The target is an RNase H type-1 domain-containing protein from Blastopirellula.

Target sequence: MNESTPLYLLFCESADSPYGGTWRFVLECVGQSERLVASGEETWRDRDRLALLSVVRGLEALPEPSRVTLLTPSRYVSRGFRYGLSVWRESGFRWERFGRLAPVRDADLWQRIAQAMQFHRVDCRPWRFEAIDAEEHDDDQLPVERTHFGQRRNRRTIRIEDQELTAAAG

Starting minibinder sequence: PSNYQLWFHEIDGRHAVFGYVPNEDDPSVIDSLAIIVKKEEDGGWTINIFDTDDDVETSEEALEVLKEFVEEVKND

Modelled complex:
């Protein structure tokens, strides 16, 4: 209870190749100098599944229970975290199809994510906000004036509370 | 330039990352991002993410750009 839970940034990507597809992750512990980079090649082409596989491999590479900010361009992954996991955990990662129970799409990988999340707190963030340049620059987080280099900058601030580790009711 | 490349530095007690990342809507477009992370005294974290058009090819160039972003978040 007396140690801070480490924060990792997990960057995930996937790509098609002539021979199938690739996945890659970068895992960085905030406040430390080490970084874990891993990649793999698959003989199959499923961009959504490759993106999900990169997340699975990144989460499974964590050496200790951690907070994870997952940054991925994949809407399939982010929608799964936001809308899918809670429902799928209740249904055993199955759904009724043609009068029979069948696994949800990529159930094997989603189950590995759910397993990892028993030890890690994973916040999946969209890679980009919806950007409407003229309107977005007026947010509290955005500089209004141009910088010294004459460029406009979009800025986004994320606050991560440590409430579960320091529960006030405790 | 790399399609997916990250540089990181420690600046004034903050974890700072500059990266080129693929654009989800158009994979032929690469976005440049700067990420500044501060551990707050209450045990939480503050993450600032900037879209930028700075060009960076070396760790030294990344450091110089990231210093500007760190100063910007410090002036909040």
């Amino acid at each position: 209870m007396n140690e801070s839970t480490p924060l990792y940034l997990l960057f995930c990507e996937s790509a098609d190749s002539p021979y199938g597809g690739t996945w890659r992750f970068v895992l960085e512990c905030v406040g430390q100098s080490e970084r874990l980079v891993a990649s793999g090649e698959e003989t199959w082409r499923d961009r959504d599944r490759l993106a999900l596989l990169s997340v699975v491999r990144g989460l499974e590479a964590l050496p200790e229970p951690s907070r994870v900010t997952l940054l991925t361009p994949s809407r399939y992954v982010s929608r799964g975290f936001r809308y899918g996991l809670s429902v799928w955990r209740e249904s055993g990662f199955r759904w009724e199809r043609f009068g029979r129970l069948a696994p949800v799409r990529d159930a094997d990988l989603w189950q590995r994510i759910a397993q990892a999340m028993q030890f890690h707190r994973v916040d999946c963030r969209p890679w980009r906000f919806e950007a409407i340049d003229a309107e977005e620059h007026d947010d509290d987080q955005l500089p209004v004036e141009r910088t010294h280099f004459g460029q406009r900058r979009n800025r986004r601030t994320i606050r991560i509370e440590d409430q579960e580790l320091t529960a006030a009711a405790g | 330039p790399s399609n997916y490349q990250l540089w990181f530095h420690e600046i004034d007690g903050r974890h700072a990352v500059f990266g080129y990342v693929p654009n989800e809507d158009d994979p032929s477009v690469i976005d440049s991002l700067a990420i500044i992370v501060k551990k707050e005294e209450d045990g939480g974290w503050t993450i600032n993410i900037f879209d930028t058009d700075d060009d960076v090819e070396t760790s030294e160039e990344a450091l110089e750009v990231l210093k500007e972003f760190v100063e910007e978040v410090k002036n909040d």

All structures and binding effects described here are computed, and none has been measured.

The first variant combines V21L and F50P. In the starting binder, V21 on strand 2 rests against target W127, and F50 on strand 4 lies against target R155. The pair is predicted to weaken binding greatly, and no reliable complex emerges. Proline is a plausible cause, since it lacks a backbone NH and could distort a strand that pairs with the target's backbone, but its effect is not separated from that of V21L.

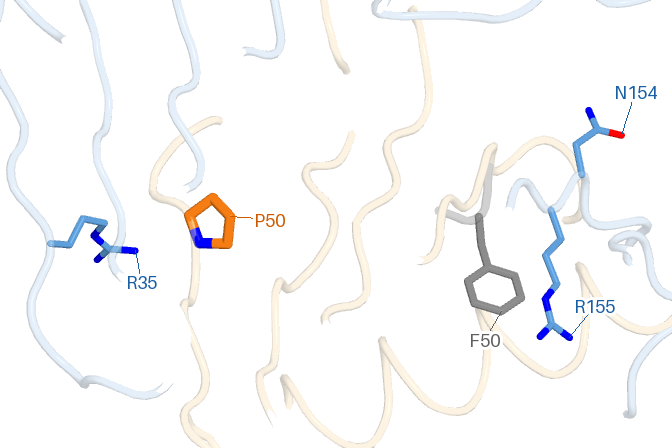
F50P overlaid on the earlier pose near target R35, N154 and R155, with the old side chain gray, the new one orange and target residues blue. Only one of the repeated predictions is pictured each time, with dashes for its possible hydrogen bonds; the text goes by what most predictions agree on, which may be fewer bonds.

Y4R, D25R and T46M are tried together on the starting design. The binder's loop residue Y4 touches target F11, E13 and R24, D25 forms a salt bridge with target R75, and T46 only grazes target T157 to R159. Predicted affinity is far lower, with no dependable binding mode. D25R would put two positive charges where an attractive pair stood, though the other mutations may contribute.

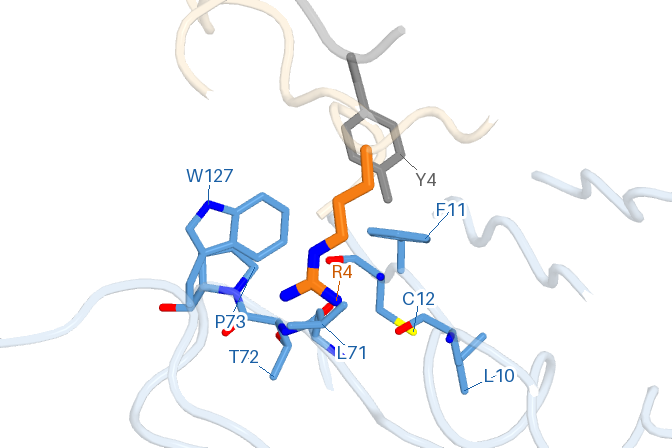
Y4R superimposed on the earlier pose, with target residues including F11, C12, P73 and W127.

Another variant pairs D25W, at the loop aspartate that bridges to target R75, with G43H, at a strand 4 glycine that brushes target D162. It is far inferior to the start by the score and cannot be placed with confidence. Losing the salt bridge may matter, as may adding bulk where there was no side chain.

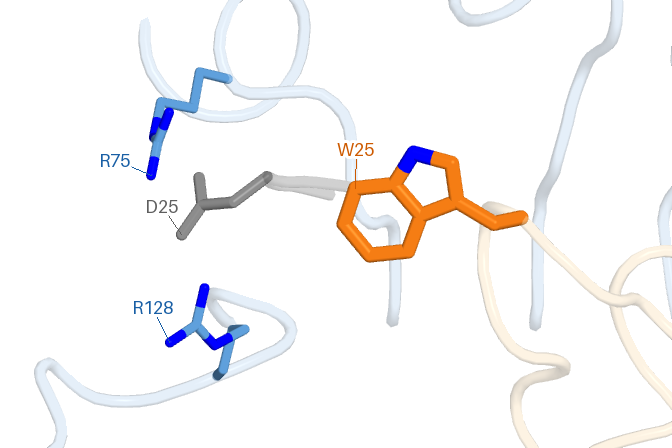
D25W on the earlier pose, beside target R75 and R128.

Y4R returns in combination with W45Y and I47V. While binder Y4 contacts target F11, E13 and R24, the other two residues lie on strand 4: W45 sits against target L7, V30 and I160, and I47 against target T69. This set is predicted to strengthen binding greatly and becomes the best design so far. R4 forms a salt bridge with target E13. Y45 keeps the contacts with target L7 and V30 and adds a hydrogen bond from its backbone to target R159, while V47 gives up target T69. Backbone pairing with target I158 and I160 survives. The smaller side chains may let the strand settle more comfortably, but no single mutation can take the credit.

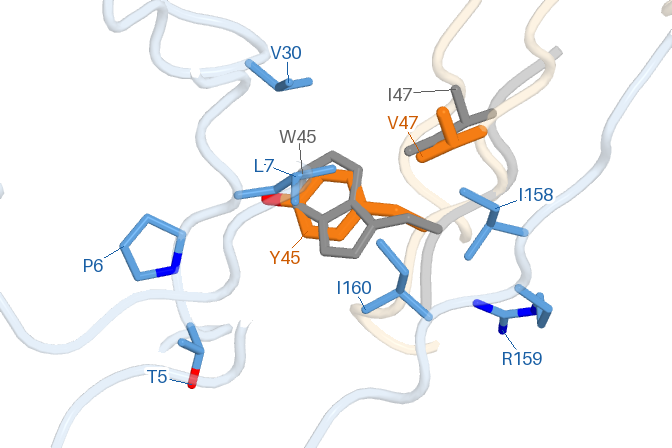
W45Y and I47V among target residues including L7, V30 and I158 to I160.

On this new background, N48L replaces a strand 4 asparagine that hydrogen-bonds to target R155 and T157. The mutation is predicted to be strongly deleterious, leaving no credible bound arrangement. Leucine is similar in size but its side chain cannot make those bonds, which suggests that polarity is what counts here.

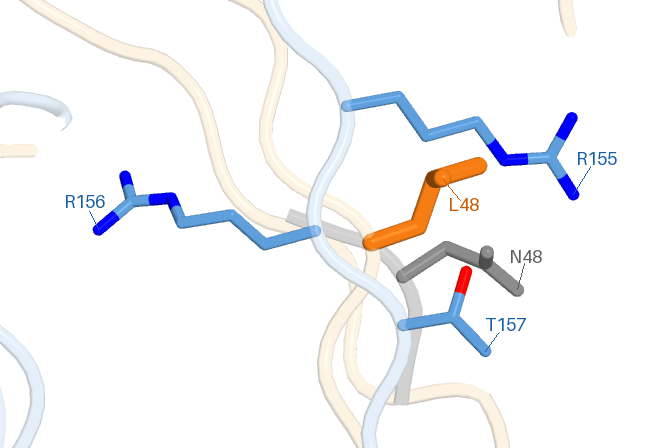
N48L laid over the earlier pose, alongside target R155, R156 and T157.

L6W, G43K and I49D come as a group. Binder L6 on strand 1 meets target F11 and V26, G43 lightly touches target S4 and D162, and I49 on strand 4 lies against target R125 and R156. By the score, the variant is far inferior to the best design so far, and its placement is uncertain. Tryptophan or lysine could crowd the interface. Aspartate would in principle suit the two arginines, but its own effect cannot be read from this combination.

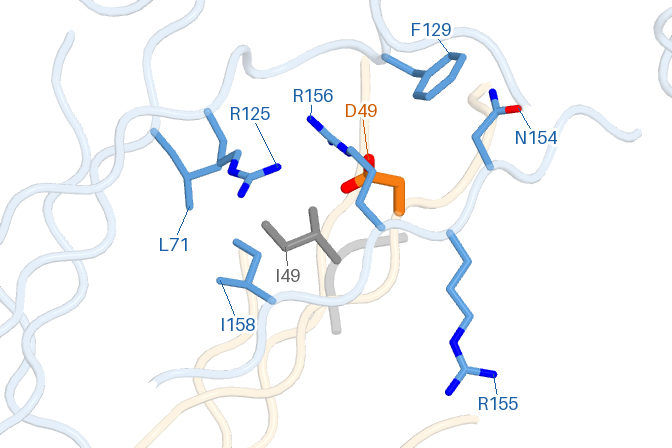
I49D overlaid on the earlier pose, with nearby target residues including R125, F129 and R156.

I49D is then paired with V47T. Binder V47 holds target I158 through the backbone, and I49 presents a hydrocarbon side chain to target R125 and R156. Predicted affinity is higher, and both mutations are carried forward. D49 makes salt bridges with both arginines and touches target F129, while T47 hydrogen-bonds to target R125 and the backbone of target I158. The likely advantage is that the strand keeps its backbone pairing while offering polar partners to a positively charged patch.

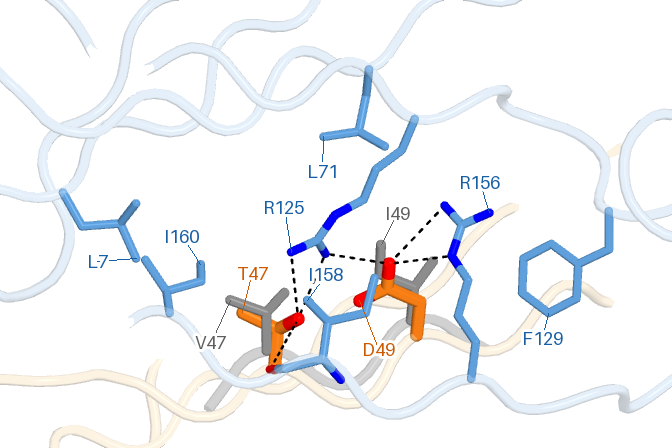
I49D and V47T facing target residues including R125, F129, R156 and I158.

D31S and E72A each remove an acid from the binder. D31 on strand 3 forms a salt bridge with target R128, and E72 on the helix has only marginal contact with target R155. Together they are predicted to weaken binding sharply. S31 scarcely reaches target R128, and the binder shifts so that its residues 45, 47 and 49 pair with target I158, R156 and N154, a slip of two residues. The lost charges may help set the strand's register, although their separate roles are unresolved.

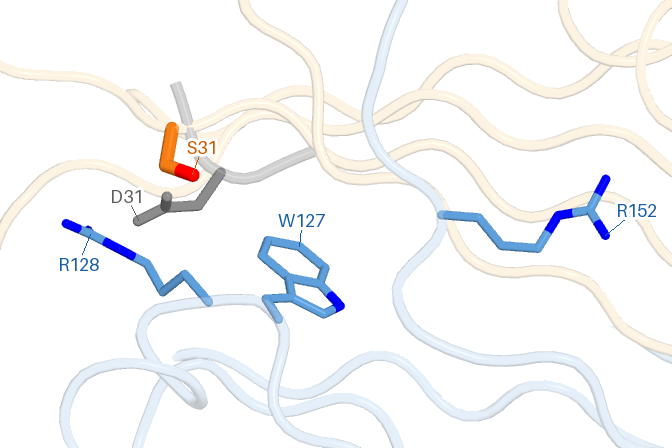
D31S shown with target W127, R128 and R152.

D49I restores the original isoleucine in place of the binder aspartate that bridges target R125 and R156. The reversion is predicted to be highly deleterious, and no convincing complex forms. Loss of both salt bridges is the likely reason. Because isoleucine was tolerated when the binder had V47, the result also suggests that the polar T47 depends on having D49 nearby.

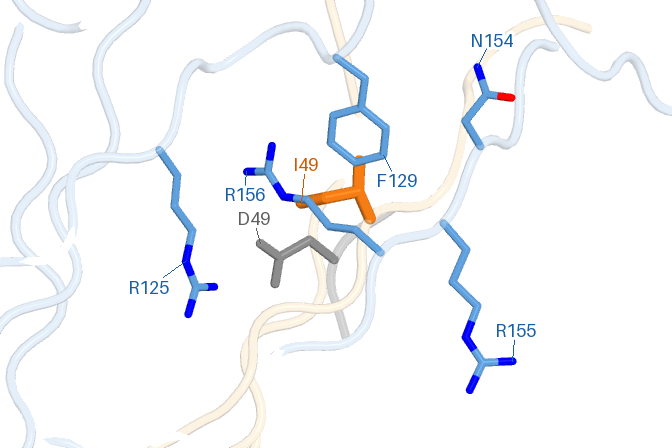
D49I on the earlier pose, near target R125, F129 and N154 to R156.

R4K, Y45I and D51I are applied together. In the best design so far, R4 no longer has a stable target contact, and Y45 nestles against target L7, V30 and R67. D51 on strand 4 touches target F129 and hydrogen-bonds to target N154. Predicted affinity falls far lower, without a well-defined pose. Removing the ring at 45 or the polar group at 51 seems more likely to matter than the conservative change at 4, but none is tested alone.

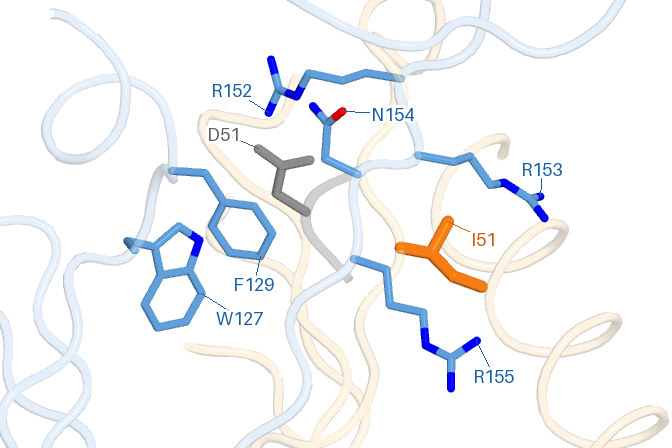
D51I superimposed on the earlier pose, with target W127, F129 and R152 to R155.

T46W puts a large ring on strand 4, where the binder's threonine only skims target T157, I158 and R159. This variant is far inferior by the score and has no trustworthy pose. The sparse contacts do not explain the loss, though so much bulk might obstruct the pairing of the strands.

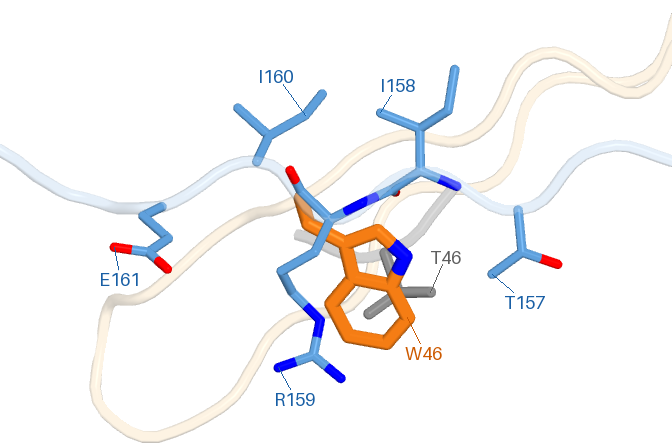
T46W laid over the earlier pose, along target T157 to E161.

F8D changes a phenylalanine on binder strand 1 that lies against target E28 and R35. Binding is predicted to weaken greatly, and the binder finds no reliable position. Aspartate could in principle pair with target R35, but it removes a broad packing surface and brings negative charge near target E28, which probably outweighs that attraction.

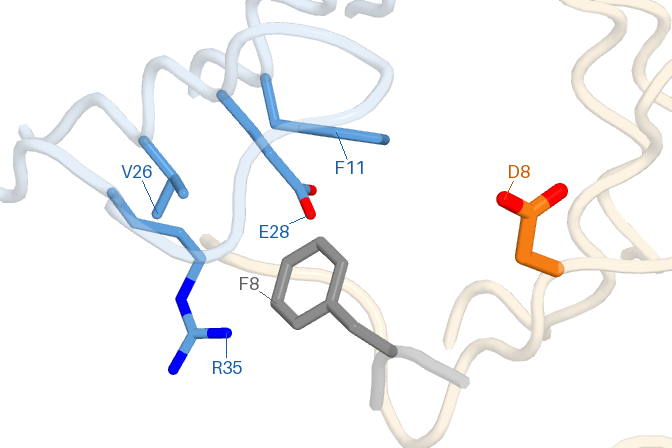
F8D on the earlier pose, amid target F11, V26, E28 and R35.

On binder strand 3, E40M replaces a glutamate that makes only glancing contact with target R159. The change is predicted to be severely deleterious, with the bound geometry left uncertain. Direct contacts offer little explanation, although longer-range attraction to the arginine may be lost.

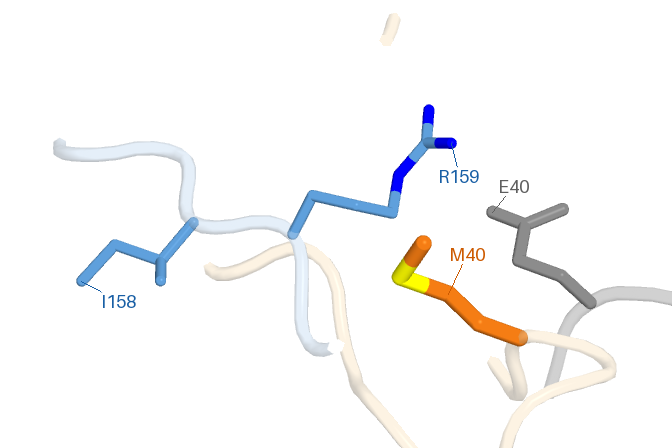
E40M overlaid on the earlier pose, next to target I158 and R159.

R4M alters the binder's N-terminal loop, where the arginine has no persistent partner on the target. It is predicted to be beneficial and joins the best design so far. M4 fits against target F11, C12, E13 and W127, and its backbone hydrogen-bonds to target E13 and R24. Elsewhere, binder V21 gains contact with target P73, while binder D31 loses its salt bridge to target R128. A flexible, uncharged side chain appears to suit this partly aromatic surface better than arginine does.

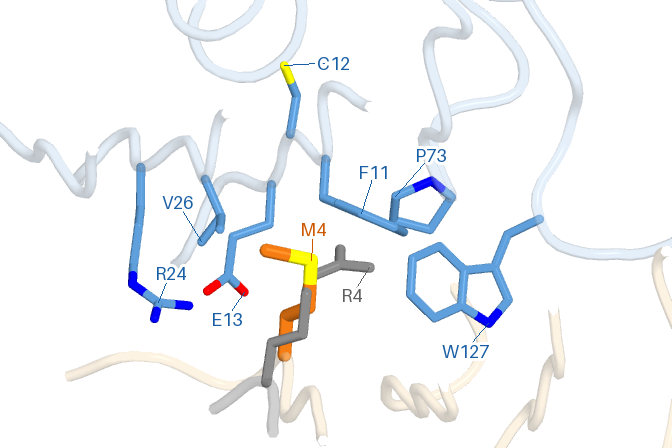
R4M surrounded by target residues including F11, C12, E13, R24 and W127.

Y45W brings back the starting tryptophan where the binder's tyrosine contacts target L7, V30 and R67. The mutation is predicted to be about neutral, so Y45 stays. W45 lies against target T5, P6, L7 and I160 and preserves the backbone pairing, but the hydrogen bond from binder G43 to target R67 disappears. Either ring seems to serve, with different contacts roughly balancing out.

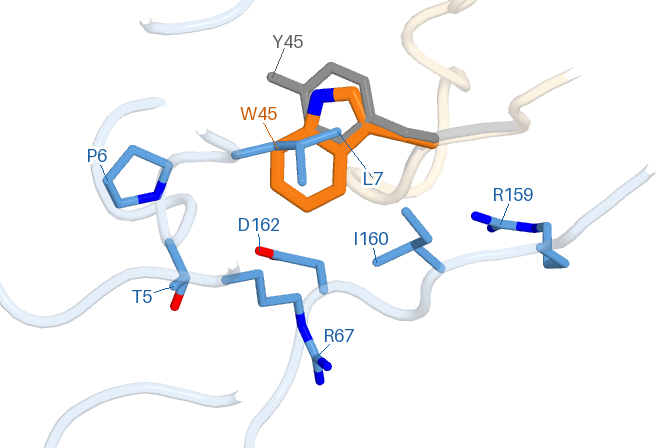
Y45W with target residues including T5, P6, L7, R67 and I160.

Y45L and D49I change two positions on binder strand 4: the tyrosine lying against target L7, V30 and R67, and the aspartate paired with target R125 and R156. Predicted affinity is much lower, and no clear binding mode remains. D49I alone already produced a large loss, so this variant says little about leucine at 45.

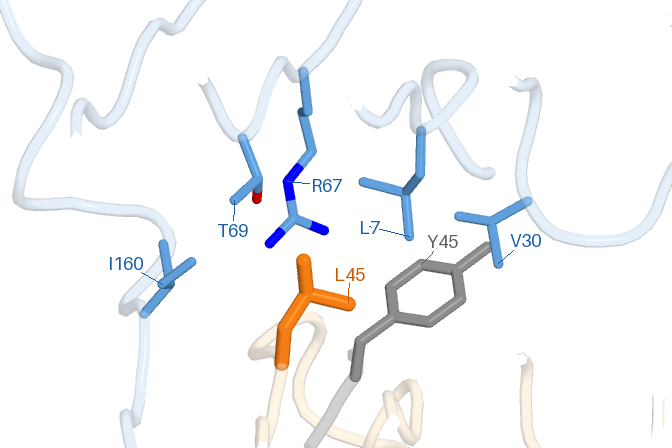
Y45L near target L7, V30, R67, T69 and I160.

H15R replaces a histidine on binder strand 2 that hydrogen-bonds to target E28 and touches target V30. Predicted affinity is essentially unchanged, and H15 is retained. R15 forms a salt bridge with target E28 but also approaches the positive target R35, so attraction and repulsion may cancel.

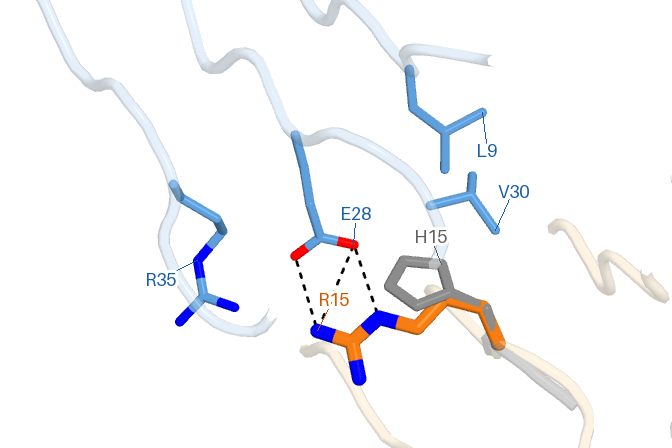
H15R beside target L9, E28, V30 and R35.

The best design overall is the one obtained with R4M. It differs from the start by Y4M, W45Y, I47T and I49D, is far superior to it by the score, and has a confidently predicted interface.

Final sequence: PSNMQLWFHEIDGRHAVFGYVPNEDDPSVIDSLAIIVKKEEDGGYTTNDFDTDDDVETSEEALEVLKEFVEEVKND

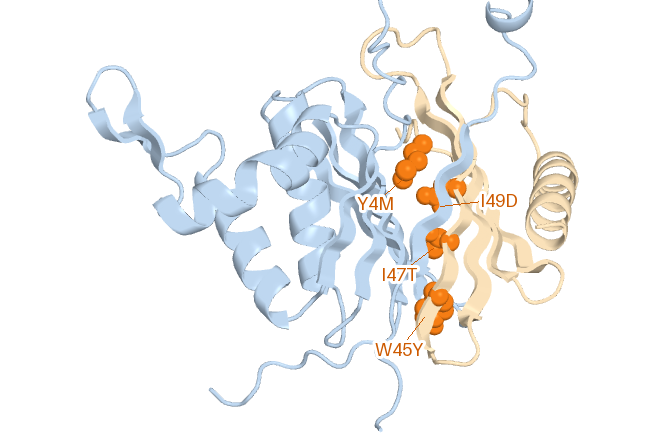
The whole final complex, with the target pale blue, the binder pale orange and the side chains that differ from the start as orange spheres.

The predictions favor a binder whose strand 4 pairs with the target's backbone, with positions 45, 47, 49 and 51 opposite target I160, I158, R156 and N154. Along that strand they favor tyrosine or tryptophan at 45 near target L7, threonine at 47 together with aspartate at 49 for target R125 and R156, and a hydrogen-bonding asparagine at 48 for target R155 and T157. A second, less polar surface complements the strand: binder M4, L6 and F8 cover the region around target F11 and V26, and binder V21 and L33 meet target W127.

The predictions also favor keeping the binder's acids at 25, 31, 40, 51 and 72 against this arginine-rich site, although among these only E40 was changed alone. They argue against isoleucine at 49 alongside T47, leucine at 48, tryptophan at 46 and aspartate at 8, and less directly against proline within the pairing strand. Positions with little target contact, such as binder 40 and 46, should not be assumed free to change.